A minibinder against a bacterial Aha1-like domain

The binder covered a largely nonpolar surface of the target, a bacterial protein containing an Activator of Hsp90 ATPase homologue 1/2-like C-terminal domain. The site comprised one helical face, neighbouring strands and proline-bearing loops, with charged residues at its margins. All structures and outcomes here were computed, and they predict binding rather than measure it.

Target sequence: MAAFRTTRWLPAPPAAVFAAIREPERLARWWGPAGFTNTFHVFDFREGGAWDHTMHGPDGKAYANQAVFLEIVPDRRMRLKHTCPPPFELTLDLAPEGTGTRLAWAQVFEDAAFAESARAFLEKANGENLDRLAAEVAAGLP

Starting design, 65 residues: SEKEAIKKFLKIQIEILKSGKSKDKANFIRMIMGYIVDTAEKVNDEEAKELLKELEERLEEIEKQ

Co-folded model of the target and the binder:
């Protein structure tokens, strides 16, 4: 099974968490594992919209990335298809929990054998990505 | 063991990168390269160091195409 699932509680209401996903300047700051930065070329944040960006690694190299947004439910869900290799779907679900938000991260790879071979590294990278999201959300609070 | 796990992983990635249309796989490996290097260096194993060097060379060859 090439599914990668985790959750994170964030001390902000769903609308505040979703704003960090919806706003391109914010998304560009937290997207990717530690040390990565982003340049957005196309960011059409709607169902069927394209997301074309370049990720800049801590190694100094640039990686073209392409995705399509499959489902956007304001303050509740963003689902995308990563269309460049490796292809995967990612779903971020937001649910109110107490005074904050329970975020569910669900990533599913098409190439299960490839993803399983790198599982430990992918889980570490996803954890770092969520740490960066948490930091971005915290920085946006009054 | 941690040494055997990282060496097995490196051998698998090197073999994958020898096959056909490998540029897309190379891009993904580059995105997690920091974790791979950190893990391989921490085990302080000569074969792991050689495999890491070979992986880097394979990536560079693909990226020049």
């Amino acid at each position: 099974m090439a599914a990668f699932r985790t959750t994170r509680w964030l001390p902000a209401p769903p609308a505040a968490v979703f704003a960090a996903i919806r706003e391109p300047e914010r998304l560009a700051r937290w997207w990717g594992p530690a040390g990565f930065t982003n340049t957005f070329h196309v960011f059409d944040f709607r169902e069927g919209g394209a997301w074309d960006h370049t990720m800049h690694g801590p190694d100094g190299k640039a990686y073209a990335n392409q995705a399509v947004f499959l489902e956007i439910v304001p303050d509740r869900r963003m689902r995308l298809k990563h269309t460049c290799p490796p292809p995967f779907e990612l779903t971020l679900d937001l649910a109110p929990e107490g005074t904050g938000t329970r975020l569910a991260w669900a990533q599913v790879f098409e190439d299960a054998a490839f993803a399983e071979s790198a599982r430990a590294f992918l889980e570490k990278a996803n954890g770092e990505n969520l740490d960066r999201l948490a930091a971005e959300v915290a920085a946006g609070l009054p | 063991s941690e040494k055997e796990a990282i060496k097995k992983f490196l051998k698998i990635q090197i073999e994958i990168l020898k096959s056909g249309k490998s540029k897309d796989k190379a891009n993904f490996i580059r995105m997690i390269m920091g974790y791979i290097v950190d893990t391989a260096e921490k085990v302080n194993d000569e074969e792991a160091k050689e495999l890491l060097k070979e992986l880097e060379e394979r990536l560079e060859e693909i990226e020049k195409q």

The binder began with F9, Q13 and I16 of its first helix against the target's helical stretch from F114 to F121. Its second helix ran across the site, from D24 beside target P85 to Y35 beside target E128. Each trial was made on the current lead and compared with it, beginning with this starting design.

1. Q13N with K25Y came out ahead in the prediction. In the binder's first helix, asparagine preserved the hydrogen bond to target S117, which binder I12 now also touched. In the second, lysine's salt bridge to target D111 became a tyrosine hydrogen bond, and the ring lay against target P85 as well as F114. Tyrosine plausibly suited this junction of polar and nonpolar surface, although neither mutation was tested alone. Both were carried forward.

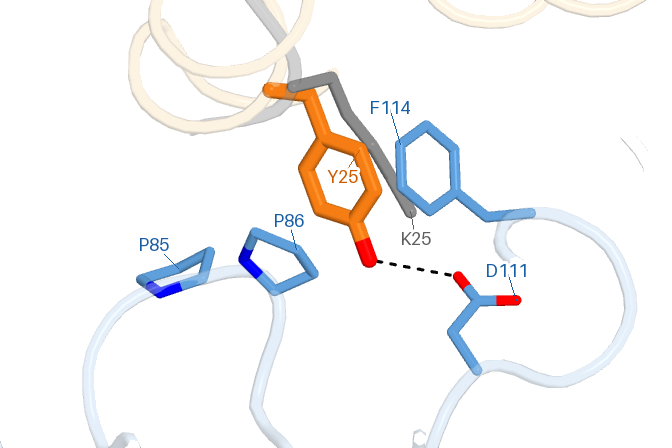
K25Y near target P85, P86, D111 and F114, with the old side chain in gray, the new one in orange and target residues in blue. In every panel, a dashed line is a polar contact in that particular model; the text counts only contacts that most of the models share.

2. D24R fell behind in the prediction. Aspartate and arginine both rested against target P85 from the binder's second helix, so the longer, oppositely charged side chain found no new partner. The contacts did not explain the loss.

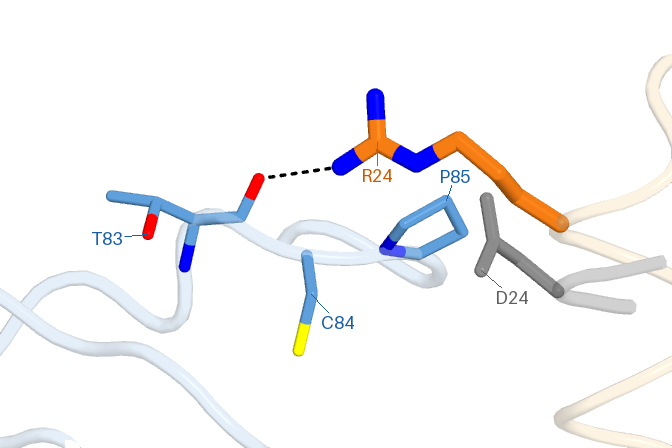
D24R beside target T83, C84 and P85.

3. F9Y with T39S left the design behind in the prediction. Binder F9 had covered target S117, A118 and F121, while T39, in the second helix, had also met F121. The variant could not be placed reliably on the target. An added hydroxyl and a lost methyl both made this patch more polar, a possible cause that could not be assigned to either mutation.

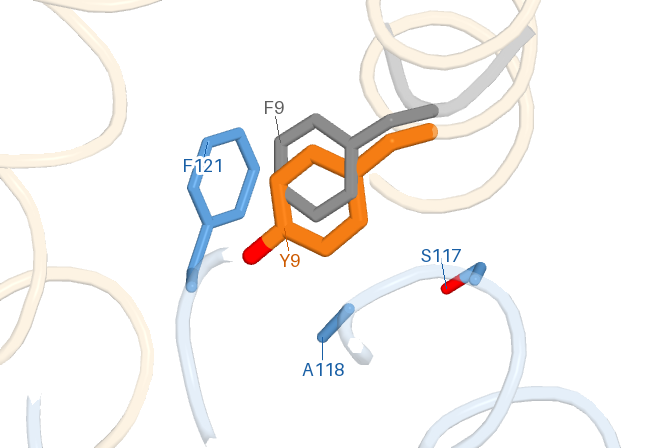
F9Y with target S117, A118 and F121.

4. With I6L, the design moved ahead in the prediction. Isoleucine in the first helix had leaned on target F121, whereas leucine only grazed it; elsewhere, binder F28 gained contact with target F109. Leucine generally favors helices more than isoleucine does and may have helped the binder settle, but its own contacts offered no explanation. It joined the current lead.

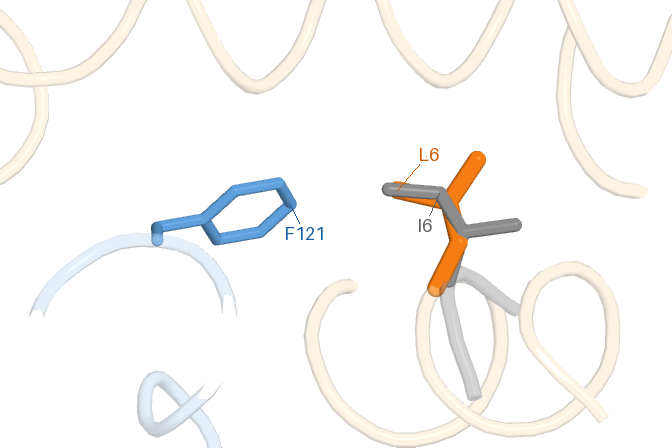
I6L next to target F121.

5. F28W came out behind in the prediction. Phenylalanine in the second helix had nestled among target P86, F109, F114 and L122. Tryptophan kept P86 and F114 but exchanged F109 and L122 for P85 and D111, and binder Y25 lost its hydrogen bond to D111. The larger ring seemed to fit this hydrophobic pocket poorly, despite a new contact between binder I29 and target F114.

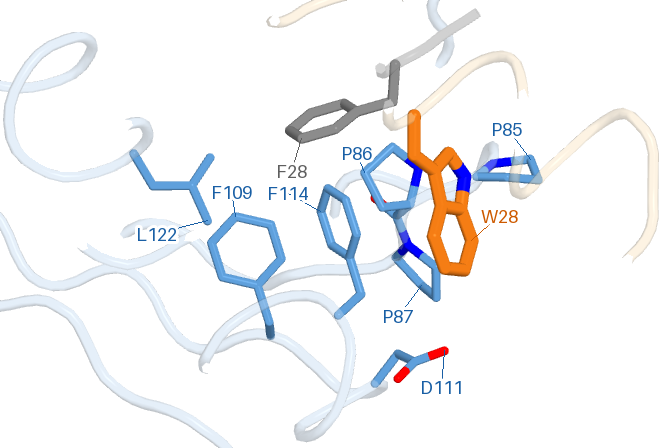
F28W among target P85, P86, F109, D111, F114 and L122.

6. The prediction put N27F with M31I far behind. In the second helix, phenylalanine lay against target Y63 and N65, where asparagine had only brushed Y63. Isoleucine retained methionine's contact with target F36 and added P33, but gave up M55 and Y63. A shorter, branched side chain may have lacked the necessary reach, though the new ring could also have contributed.

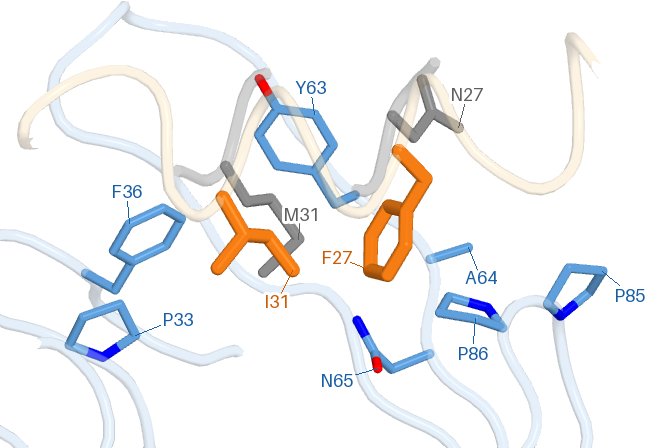
M31I and N27F near target P33, F36, Y63 and N65.

7. F9V with R30H also finished far behind in the prediction. Binder F9 had spanned target S117, A118 and F121, and R30 had lain against target Y63, near the like charge of K61. No dependable arrangement of the new complex emerged. Valine would be expected to cover less of the target helix than phenylalanine, but its effect could not be separated from that of histidine.

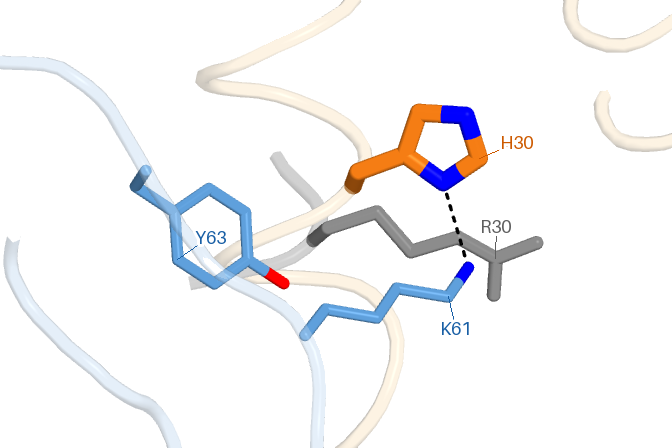
R30H beside target K61 and Y63.

8. Y35R alone dropped the design far behind in the prediction. From the second helix, tyrosine had contacted target P33, F121, K124, A125 and E128, donating a hydrogen bond to the last. Arginine formed a salt bridge with E128 but otherwise kept only F121. Binder Y25 and F28 also lost target P86 and F109, respectively. A charge pair apparently could not replace the ring's broad coverage.

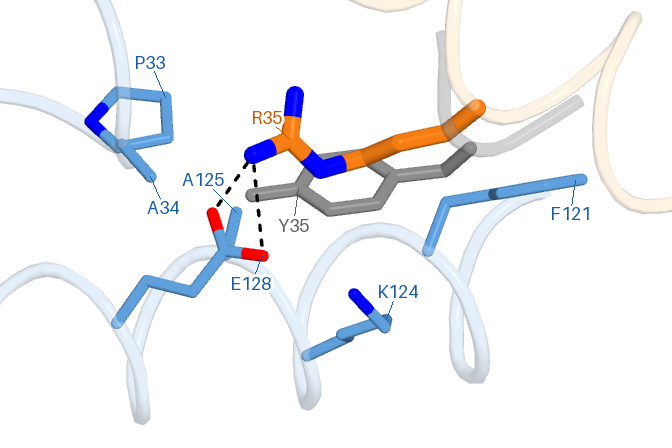
Y35R with target P33, F121, K124, A125 and E128.

9. D24E with Y25A ended far behind in the prediction. Glutamate touched target P85 as aspartate had. Alanine, however, lost tyrosine's contact with target P86 and its hydrogen bond to D111, and scarcely reached F114. Binder F28 and M31 also parted from target F109 and F36, respectively. Removing the ring was the likelier cause, though it was not isolated.

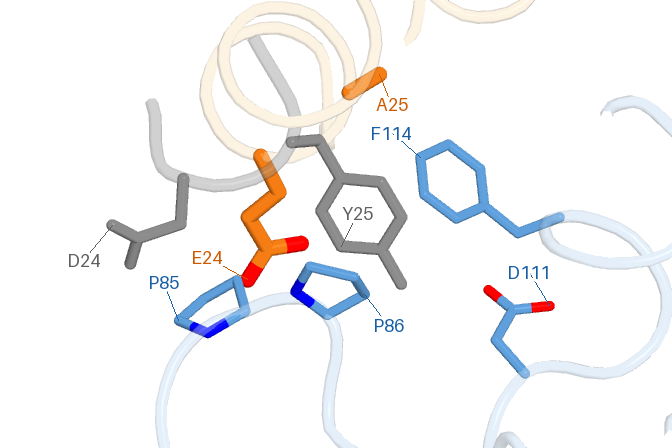
Y25A and D24E near target P85, P86, D111 and F114.

10. Pairing F9Y with M31G put the design far behind in the prediction. Binder F9 had rested on the target helix and M31 on target F36, M55 and Y63; the variant's placement was too uncertain to give contacts. Glycine removed a hydrophobic side chain and tends to destabilize helices, but the tyrosine may have shared responsibility.

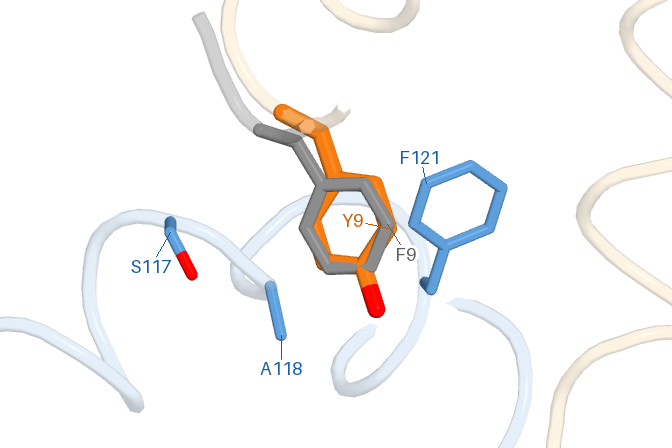
F9Y beside target S117, A118 and F121.

11. I12H with I36V came out far ahead in the prediction. Histidine in the first helix kept isoleucine's contact with target S117 and extended to A113, while binder K8 also reached S117. In the second helix, the smaller valine still met target F121. A polar ring may have suited the edge of the site, or valine may have fitted more comfortably. Both entered the current lead.

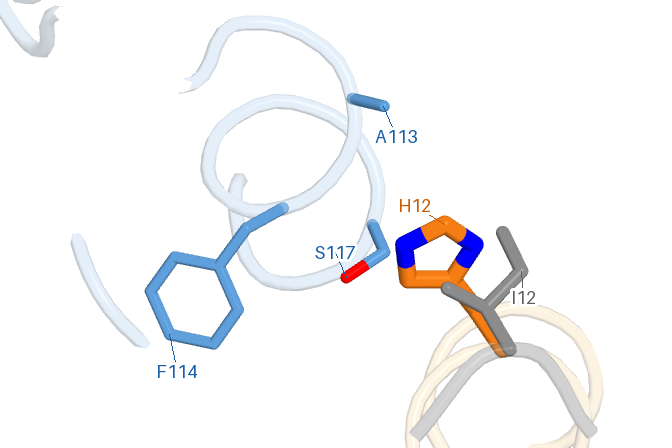
I12H near target A113, F114 and S117.

12. Y25H with M31Y trailed far behind in the prediction. Histidine retained target F114 but lost P86 and the hydrogen bond to D111. Tyrosine at binder position 31 kept target M55 and gained P33 at the expense of F36 and Y63. Binder E2 also lost a salt bridge to target K124, and K8 and H12 lost contacts with the target helix. Either ring may have been a poorer match than the side chain it replaced.

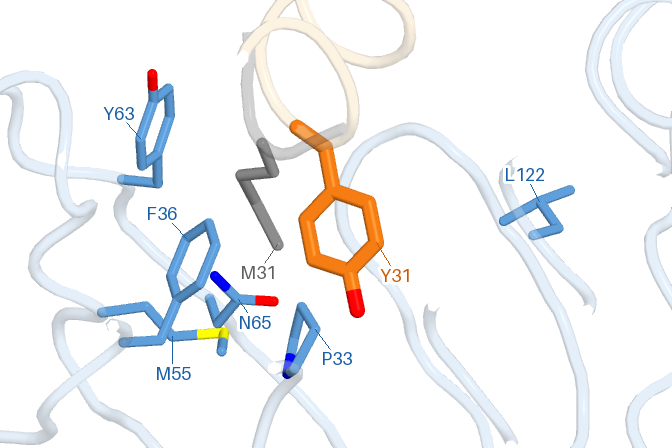
M31Y among target P33, F36, M55 and Y63.

13. For N27H with F28W, the prediction was again far behind. Histidine met target Y63 just as asparagine now did. Tryptophan held target P86 and F114 but lost F88, F109 and L122, and binder E2, K8 and I16 lost contacts too. This agreed with the poor pocket fit inferred in trial 5, without excluding a cost from histidine.

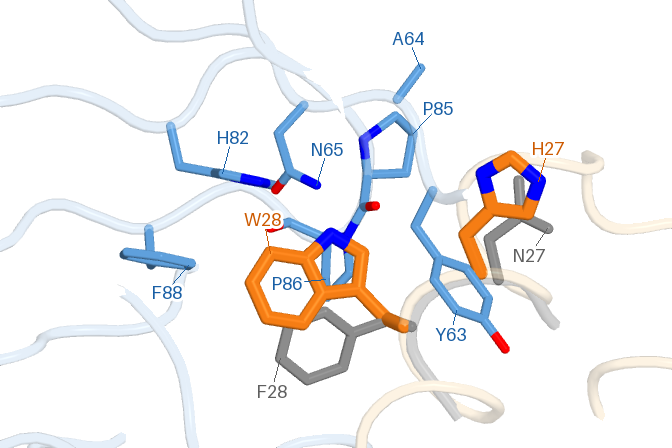
F28W and N27H near target Y63, P85, P86 and F88.

14. G34A came out about level in the prediction. Neither residue made a persistent target contact from this position in the second helix, and alanine's greater helix preference brought no evident benefit. The current lead kept glycine.

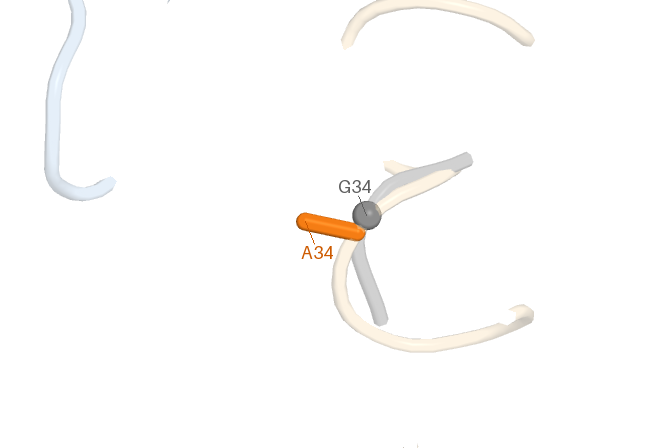
G34A, with no target residue close enough to be drawn.

15. F9Y with F28L landed behind in the prediction. Tyrosine maintained phenylalanine's contacts with target S117, A118 and F121, showing that it could be accommodated. Leucine kept target P86, F109 and F114 but missed F88 and L122. Elsewhere, binder Y25 gained contact with target D111, while K8 lost S117. Leucine may have underfilled the pocket, although a penalty from tyrosine remained possible.

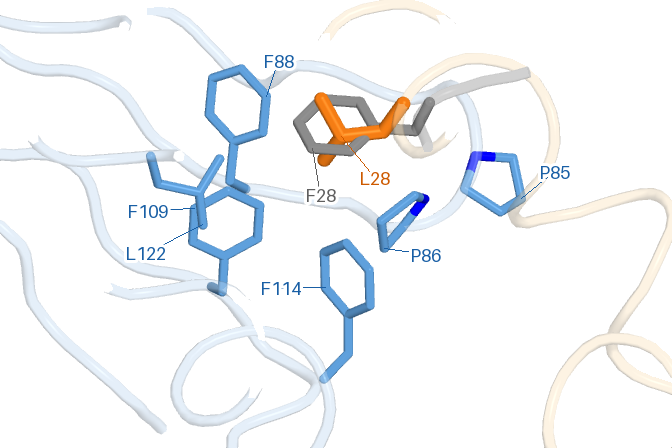
F28L among target P86, F88, F109, F114 and L122.

16. D24G with R30P pulled ahead in the prediction. Glycine only skimmed target P85, where aspartate had rested. Proline kept arginine's contact with target Y63 while removing the positive charge near K61. Binder E63, in the third helix, now met target K61, and binder N27 hydrogen-bonded to the backbone of target A64, although the E2 salt bridge disappeared. Relief of charge repulsion may have outweighed the usual helical cost of glycine and proline, but neither was tested alone. Both were retained.

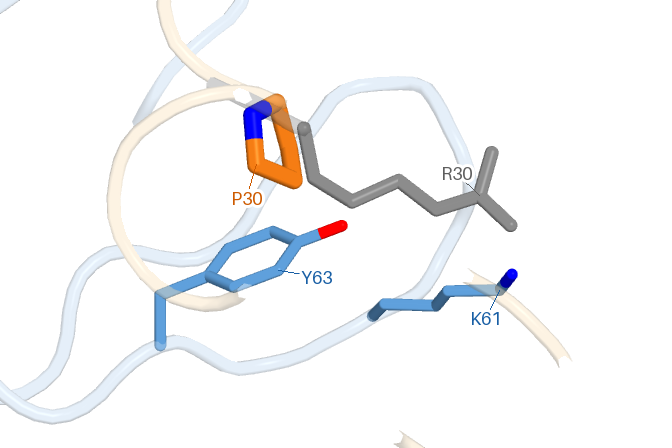
R30P beside target K61 and Y63.

The best design overall combined I6L, I12H, Q13N, D24G, K25Y, R30P and I36V. It stood far ahead of the start in the prediction, with a confidently modelled interface.

Final design: SEKEALKKFLKHNIEILKSGKSKGYANFIPMIMGYVVDTAEKVNDEEAKELLKELEERLEEIEKQ

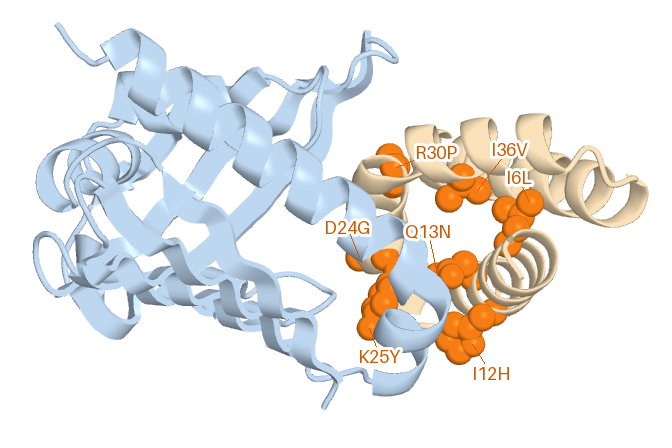
The whole final complex, with the target in pale blue, the binder in pale orange and side chains that differ from the start as orange spheres.

For this target, the predictions favored a well-fitted hydrophobic centre on the binder's second helix: phenylalanine at 28 among target P86, F88, F109, F114 and L122, and flexible methionine at 31 against target F36, M55 and Y63. Tyrosines at 25 and 35 flanked it, combining ring contact with hydrogen bonds to target D111 and E128. Binder F9, I32, V36 and T39 covered target F121, while polar H12 and N13 met the surface around target S117. At the margins, binder K21 and E63 formed salt bridges with target D111 and K61.

The clearest mutations to avoid, each tested alone, were Y35R, F28W and D24R. Evidence from paired mutations also argued, less firmly, for keeping binder F9, Y25 and M31, and for avoiding positive charge near target K61.